# Substitutions in a nanobody against an RNase A-like domain

The target was an RNase A-like domain-containing protein from Mycobacteriaceae.

Target sequence: MERHVGQTLEDLSARLETTRLPAASSFDTIDEAAAAVSTTLQRNSQVIDEWLANGAVRYLELDAPFNGGAVLERGSAQAVAGTGARVVLKGDGNGGWLVLTGFPTP

Starting nanobody, numbered sequentially along the chain: QVQLVESGGGLVRTGGSLRLSCAASGSVENINAMKWYRQAPGLQREWIATIWGTGLVRYASSVEGRFTGSRENEETVYLYLNNLEPEDTAVYYCEVFDVEEEGFYWGQGTQVTVSS

In silico complex, binder last:
């Protein structure tokens, strides 16, 4: 989450330069990130329940609508507000889950 | 690195059907969801379906009831396009998210053209 909160345009550009990712993004604040994560979990409760029932293998990627944050696409000079959020879960080994990461999406 | 190859597109008449395929290769251990998007010329990319490793599928309302997603294994999904309309004309893309790199990848896409 630290890589996805409060990042400047310079920070996002540096991430693109050191990776092969098509985009880099960040929420503006921790409160914004927490709200986006909470909403994404609520909207995907059925998917989470089914994944847990199947042993919580690998990671679980979830999406929800979200407007805000900053998304810098590779090749663009400016970041734009995201129109979605992605949250990734991992099993905790005890029948539950934990949030591994979350970030705005274009 | 994850590589994606979409295939199965083509030219069909209104009311026709196609099966699209998406195959992922490379470092696939870090993916679960595989998603279908489409983009028509001059329009924004539109989410179509998400297919999770459990086999659960969700669809955009614009295609629900006409399109069916399925998953053969961890690396391969299909999208069955039925009752196609000219408005379904687009390049169809598959997308995965690489959790380790915290980013997503698309393939080159496969063209679907629906004639009246």
């Amino acid at each position: 989450m630290e890589r996805h909160v409060g990042q400047t345009l310079e920070d996002l550009s540096a991430r693109l330069e050191t990776t092969r990712l098509p985009a880099a993004s960040s929420f503006d604040t921790i409160d914004e990130a927490a709200a986006a994560v909470s909403t994404t979990l609520q909207r995907n409760s059925q998917v989470i329940d089914e994944w847990l029932a199947n042993g919580a293998v690998r990671y679980l990627e979830l999406d929800a609508p979200f407007n805000g944050g900053a998304v810098l696409e590779r090749g663009s000079a400016q970041a734009v507000a995201g129109t979605g959020a992605r949250v990734v879960l991992k099993g905790d080994g005890n029948g539950g889950w934990l949030v591994l990461t979350g970030f705005p999406t274009p | 690195q994850v590589q994606l190859v979409e295939s199965g597109g083509g030219l069909v008449r209104t009311g026709g059907s196609l099966r699209l395929s998406c195959a992922a290769s490379g470092s696939v251990e870090n993916i679960n969801a595989m998603k279908w998007y489409r983009q028509a010329p001059g329009l924004q990319r539109e989410w179509i379906a998400t297919i999770w490793g459990t086999g659960l599928v969700r669809y955009a309302s614009s295609v629900e009831g006409r399109f069916t997603g399925s998953r053969e294994n961890e690396e391969t999904v299909y999208l069955y396009l039925n009752n196609l309309e000219p408005e379904d004309t687009a390049v169809y893309y598959c997308e995965v998210f690489d959790v380790e790199e915290e980013g997503f990848y698309w393939g080159q896409g496969t063209q679907v053209t629906v004639s009246s």

All structures here were modeled, so every effect on binding should be read as a prediction rather than a measurement.

## R58->E

The first candidate reversed a charge in the binder's CDR2, where R58 hydrogen-bonded to target N44. The R58->E variant was predicted to bind the target far worse. Glutamate found no stable partner, probably because it was shorter and could not donate a hydrogen bond. The starting design remained the baseline, the best design so far.

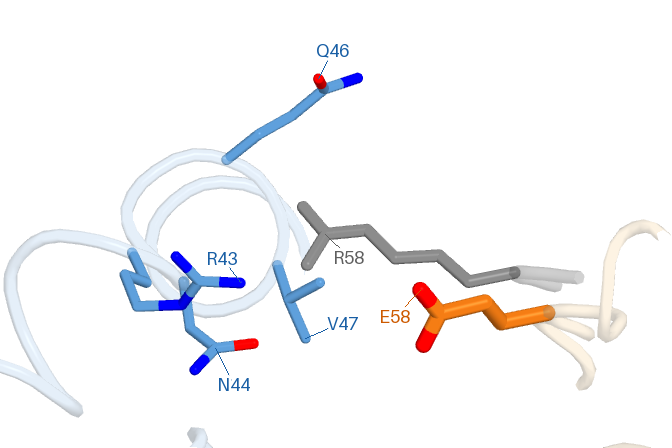
R58->E near target R43, N44, Q46 and V47, with the old side chain gray, the new one orange and target residues blue. Throughout, dashed lines are the polar contacts of just the one model drawn; the discussion ignores those that don't recur across predictions.

## F97->Y

Binder F97, in CDR3, lay against target E61, R86, V88 and F103. When F97->Y was introduced, the prediction was tighter binding. Tyrosine kept only the V88 and F103 contacts, while binder E100 gained one with target Y59. No hydrogen bond appeared for the new hydroxyl, leaving the gain without a clear explanation. This candidate became the baseline.

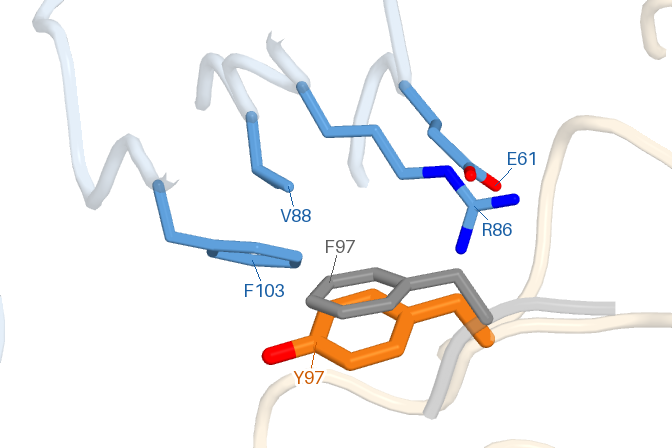
F97->Y with target E61, R86, V88 and F103.

## T54->F and Y97->N

Binder T54, in CDR2, touched E50 and N54 on a target helix, and Y97 rested on target V88 and F103. With T54->F and Y97->N, predicted engagement with the target intensified.

Phenylalanine kept threonine's partners and added target W51 and L60, plausibly burying more nonpolar surface. Asparagine traded hydrophobic contacts for a hydrogen bond to target R86 and contact with E61. Neither substitution could be credited alone, and both were carried into the new baseline.

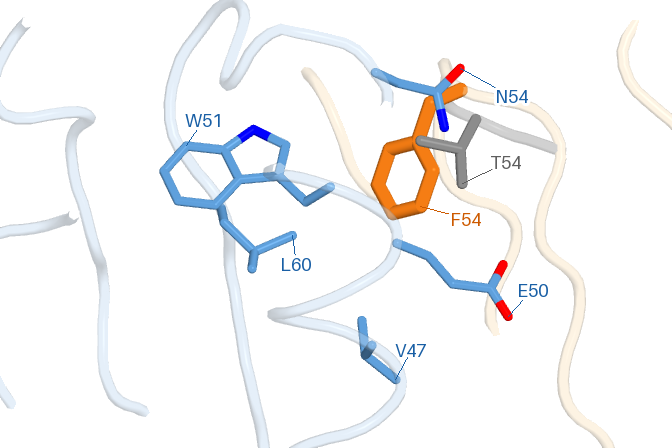
T54->F with target V47, E50, W51, N54 and L60.

## A33->S, N97->F and E101->D

Binder A33, in CDR1, touched target E61 and bonded to it through its backbone. In CDR3, N97 met target E61 and R86, and E101 touched target L21. Against the target, A33->S, N97->F and E101->D made for a much worse predicted binder.

Serine added a hydrogen bond to E61, phenylalanine recovered its original contacts, and aspartate still reached L21. The N97 bond to R86 was gone, but these contacts did not single out a cause. The baseline stood.

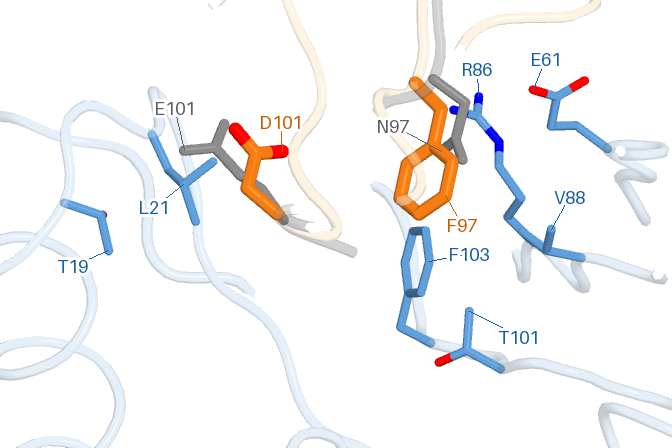
N97->F and E101->D with target T19, L21, E61, R86, V88, T101 and F103.

## F54->D

The ring of binder F54 nestled among target E50, W51, N54 and L60. Judged against the baseline, F54->D conferred greatly diminished binding in the model. Aspartate kept only a hydrogen bond to target N54. This lone substitution suggested that the site rewarded a broad nonpolar surface, and that a negative charge was poorly suited to the neighborhood of target E50. F54 was retained.

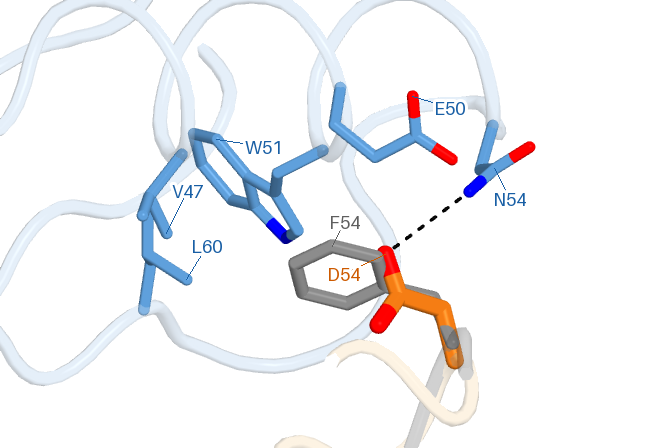
F54->D with target V47, E50, W51, N54 and L60.

## F104->L

Binder F104, in CDR3, lay against two target prolines, P22 and P106. Following F104->L, the binder was expected to hold the target much less tightly. Leucine reached only P106, and binder V28 and I31 lost their backbone bonds to target R58. In this setting, the flat aromatic ring apparently spanned the prolines better than a branched side chain. The substitution was dropped.

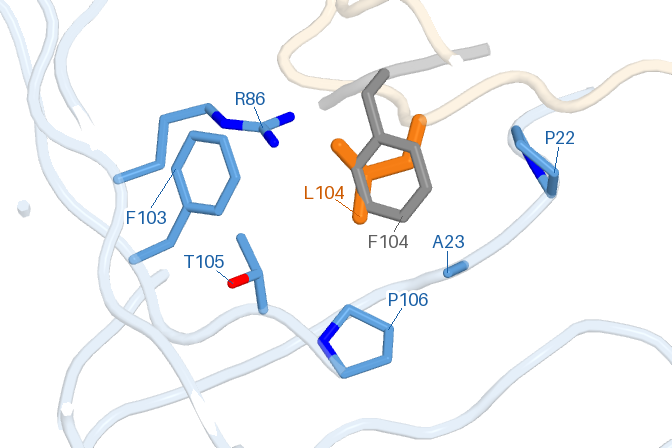
F104->L with target P22, A23, R86, F103, T105 and P106.

## N32->K, F54->L and Y105->D

Binder N32, in CDR1, hydrogen-bonded to the backbone of target Y59. F54 covered the patch around target W51, and Y105, in CDR3, lay along target R20, L21 and P22. The variant with N32->K, F54->L and Y105->D was predicted to bind far worse.

The complex could not be modeled reliably, so no new contacts could be assigned. Disturbing three separate contact sites at once may have been too much. The baseline was unchanged.

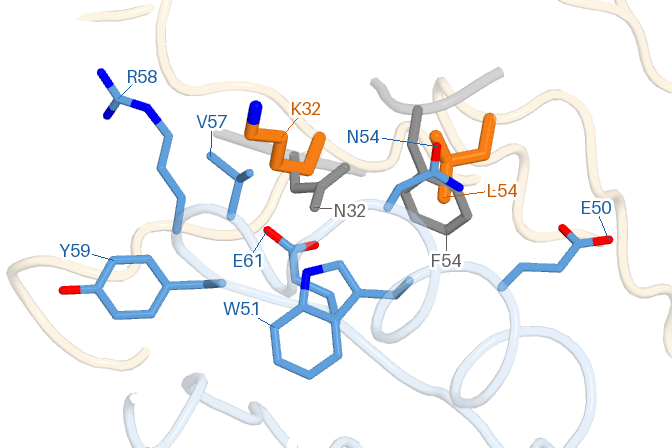
N32->K and F54->L with target E50, W51, N54, V57, R58, Y59 and E61.

## A33->S, F54->P and R58->Q

In the baseline, binder A33 met target E61, F54 sat against the target helix, and R58 only grazed target R43, N44 and V47. Introducing A33->S, F54->P and R58->Q gave much looser predicted binding.

Serine and glutamine formed hydrogen bonds to target E61 and N44, respectively, but proline made no lasting contact. Losing the aromatic ring was a plausible cause, though this candidate did not isolate it. None of the three was kept.

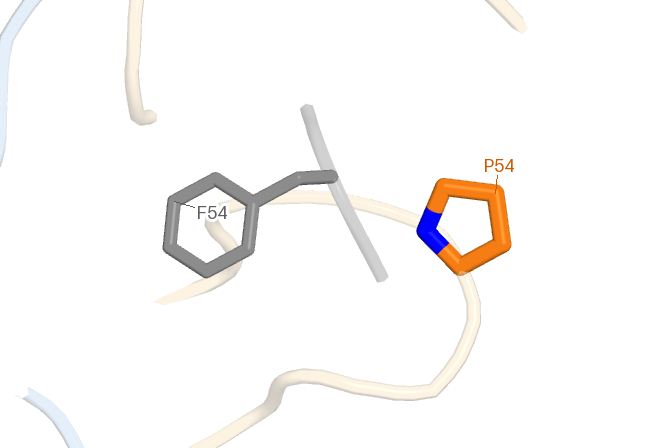
F54->P, with the old binder laid onto the new pose and no target residue close enough to be drawn.

## W52->Y and F104->L

Binder W52, in CDR2, touched target V47 and hydrogen-bonded to the backbone of target E61, while F104 rested on target P22 and P106. With W52->Y and F104->L, predicted engagement remained about steady.

Tyrosine lost the hydrogen bond but touched both V47 and L60 on the target. Leucine now met target R86, F103 and T105. Since F104->L alone had fared so poorly, W52->Y appeared to compensate, perhaps by letting the binder settle differently. The baseline stayed in place.

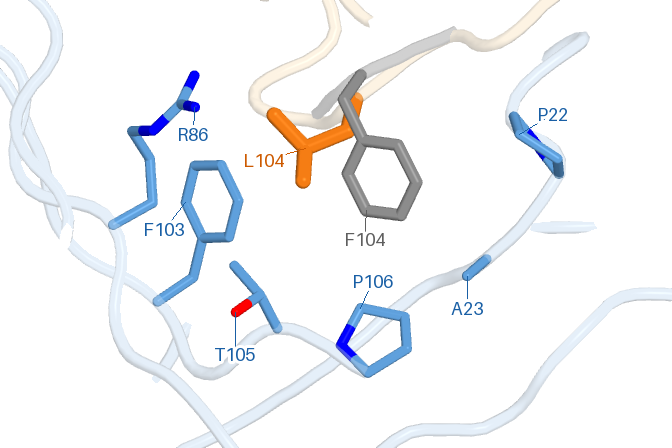
F104->L with target P22, A23, R86, F103, T105 and P106.

## G103->I

Binder G103, in CDR3, made only glancing contact with target L21 and F103. Against the target, G103->I made for a far worse binder in the prediction. Isoleucine reached target L21, A23 and A24, but binder V28 and I31 lost their backbone bonds to target R58. The added bulk may have displaced the binder or restricted a loop that needed glycine's flexibility. Glycine stayed.

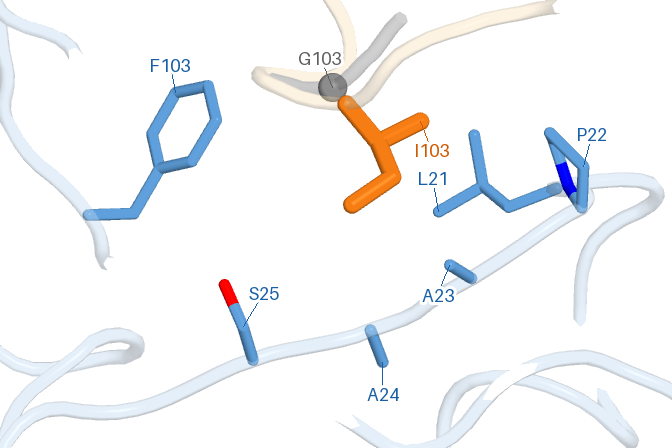
G103->I with target L21, P22, A23, A24, S25 and F103.

## A33->E and L56->M

Binder A33 sat directly against target E61, and L56, in CDR2, touched target V47 and E50. Relative to the baseline, A33->E and L56->M conferred sharply diminished predicted binding. Methionine preserved leucine's contacts and added target Q46. Glutamate bonded to the backbone of target E61 but brought two negative charges together, making repulsion the likelier explanation. Both substitutions were discarded.

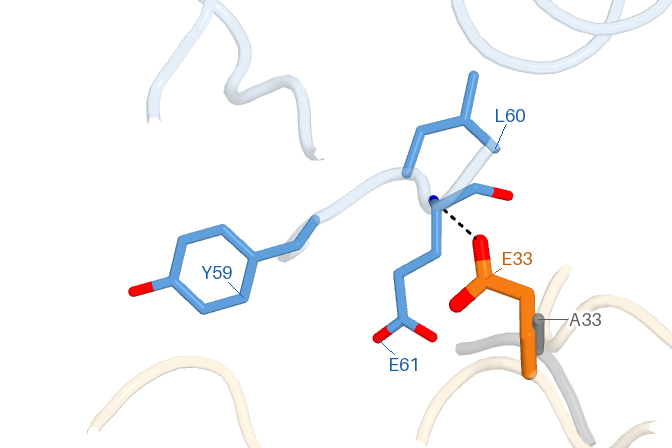
A33->E with target Y59, L60 and E61.

## N97->A and E102->T

Binder N97 touched target E61 and hydrogen-bonded to R86. E102, in CDR3, bonded to target H4 and T101 and, through its backbone, to R15. Following N97->A and E102->T, the binder was expected to bind less tightly.

Alanine touched R86 without bonding to it, and threonine retained only H4. Both shorter side chains gave up polar interactions, so either could have contributed. The baseline held.

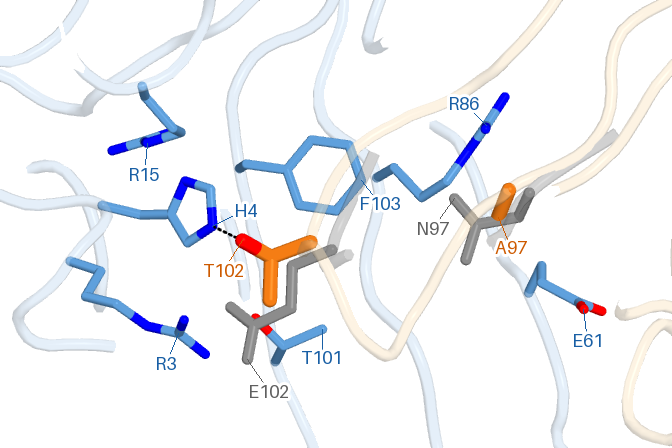
E102->T and N97->A with target R3, H4, R15, E61, R86, T101 and F103.

## F54->Q, V99->I and Y105->W

Binder F54 covered the patch around target W51. In CDR3, V99 touched target Y59, and Y105 lay along target R20, L21 and P22. The variant carrying F54->Q, V99->I and Y105->W bound worse in the model.

Glutamine merely brushed target N54 and V57, isoleucine added target V88, and tryptophan lost R20. The result again fitted a preference for phenylalanine at binder position 54, without proving it. Nothing was carried forward.

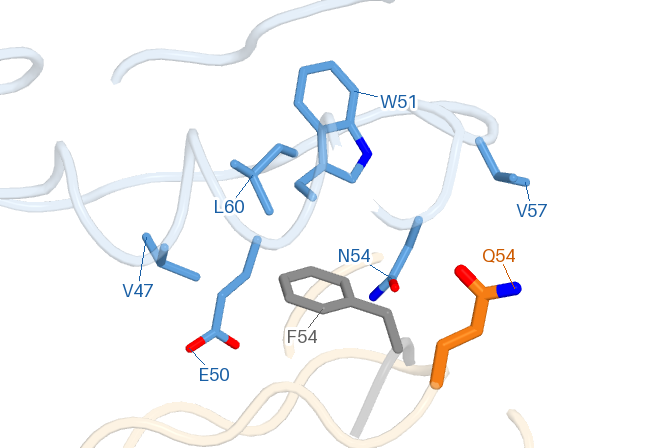
F54->Q with target V47, E50, W51, N54, V57 and L60.

## N32->H, E101->K and Y105->R

Binder N32 bonded to the backbone of target Y59, E101 touched target L21, and Y105 lay along target R20 to P22. When N32->H, E101->K and Y105->R were introduced, much looser binding was predicted.

Histidine touched target R58 and Y59 but lost the hydrogen bond. Lysine and arginine hardly reached the target, perhaps because positive charges were unwelcome near its R20. The baseline was kept.

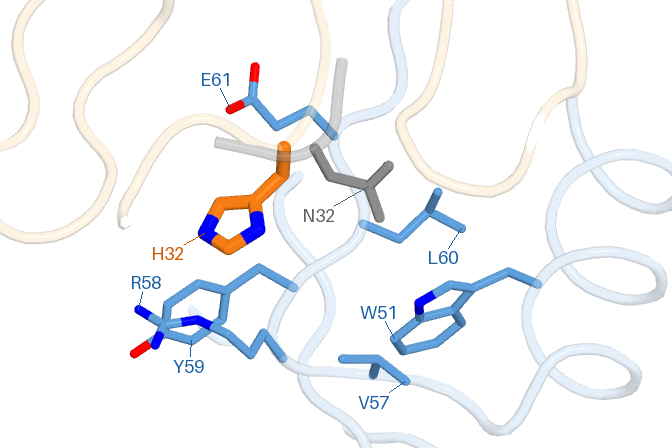
N32->H with target W51, V57, R58, Y59, L60 and E61.

## L56->S

Binder L56 leaned on target V47 and E50. The L56->S variant's predicted engagement with the target faded. Serine hydrogen-bonded to E50 but lost V47, and binder R58 gained a salt bridge to the same glutamate. These exposed polar interactions apparently did not repay the lost nonpolar contact, and leucine remained.

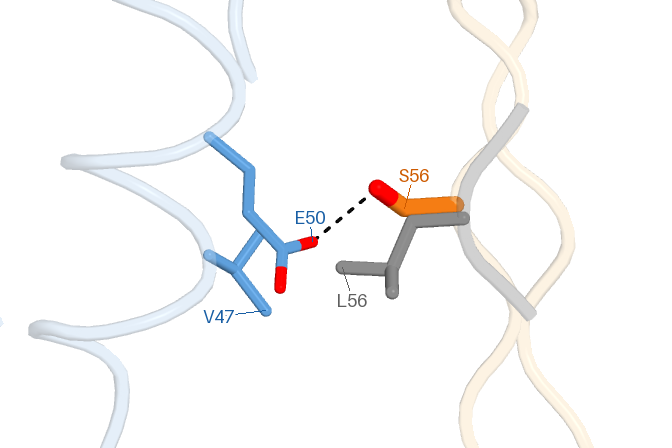
L56->S with target V47 and E50.

## A33->S, W52->Y and F104->L

Binder A33 met target E61, W52 contacted target V47 and the E61 backbone, and F104 rested on target P22 and P106. Against the target, A33->S, W52->Y and F104->L made for a better predicted binder, which became the baseline.

Tyrosine touched target V47 and L60, and leucine met target F103 and T105. Serine added a hydrogen bond to E61, and binder N32 gained bonds to target R58 and E61. Because W52->Y and F104->L together had been roughly neutral, A33->S supplied the gain in this setting, probably by strengthening the network around E61. It had not rescued two earlier candidates, so its value appeared to depend on the accompanying substitutions.

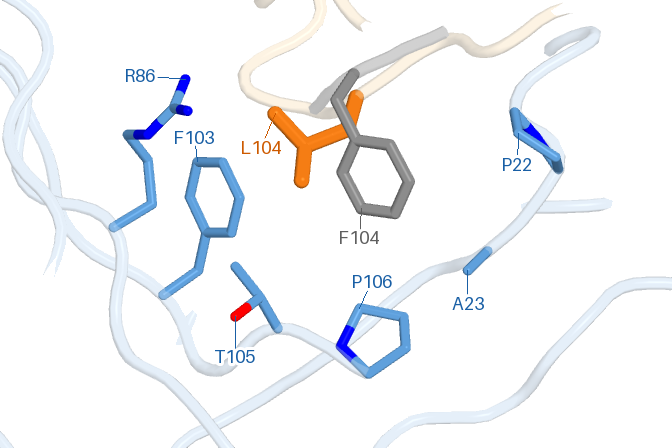
F104->L with target P22, A23, R86, F103, T105 and P106.

## L56->V

In the new baseline, binder L56 still touched target V47 and E50. Judged against that baseline, L56->V conferred essentially no change in predicted binding. Valine reached only E50, but binder F54 and R58 picked up contact with V47. Those neighbors may have covered for the smaller, still nonpolar side chain. L56 was kept.

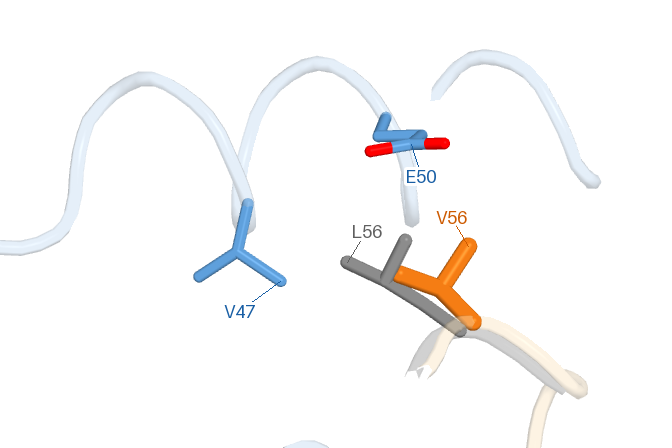
L56->V with target V47 and E50.

## E101->W

Binder E101 touched target L21 and bonded through its backbone to target R3. Following E101->W, the binder was predicted to hold the target less tightly. Tryptophan lay against target T19, and the backbone bond moved to target R15. The bulky ring may have shifted the loop, while also removing a negative charge suited to the nearby arginines. The baseline was retained.

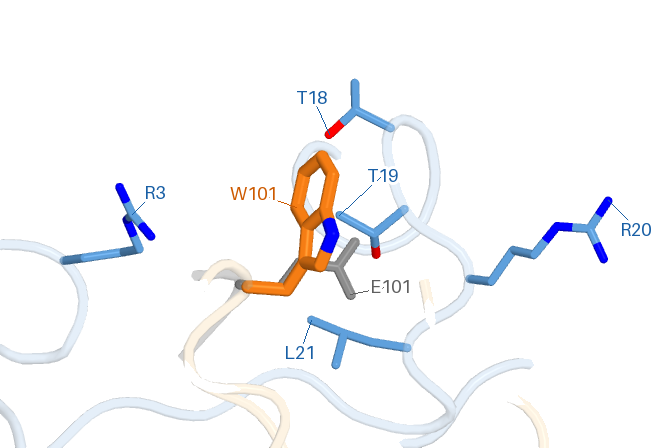
E101->W with target R3, T18, T19, R20 and L21.

## The final design

The best design carried A33->S, W52->Y, T54->F, F97->N and F104->L. It was predicted to bind far better than the starting nanobody, with a confidently modeled interface.

Final sequence: QVQLVESGGGLVRTGGSLRLSCAASGSVENINSMKWYRQAPGLQREWIATIYGFGLVRYASSVEGRFTGSRENEETVYLYLNNLEPEDTAVYYCEVNDVEEEGLYWGQGTQVTVSS

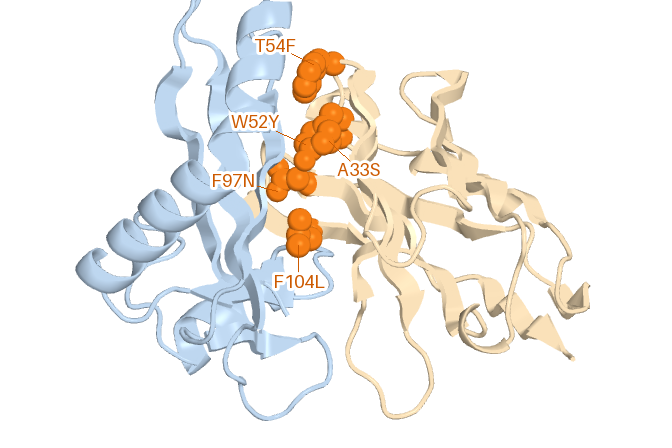
The final complex, with the target pale blue, the binder pale orange and the side chains that differ from the start as orange spheres.

## What the target wants from a binder

The predictions favored nonpolar CDR2 side chains against target V47, E50, W51 and L60. Phenylalanine at binder position 54 had the strongest support, with Y52 beside it and leucine or valine at 56.

Around target E61, they favored compact, neutral hydrogen-bonding residues, namely binder N32 and S33. The CDR1 backbone held target R58, while binder K35 and E95 formed salt bridges with target D63 and R86, although those pairs were never varied.

In CDR3, the favored design kept glycine at 103, glutamates at 101 and 102 near target R3 and H4, and aromatic Y105 along target R20 to P22. Leucine at 104 was tolerated only in company with Y52. Position 97 was less clear, since N97 ended without a stable target contact.

The predictions argued against acidic residues at binder positions 54 and 58, serine at 56, and bulk at 101 or 103. Less directly, they disfavored an acid facing target E61 and positive charges near target R20. Added contacts counted for little when established ones were lost elsewhere.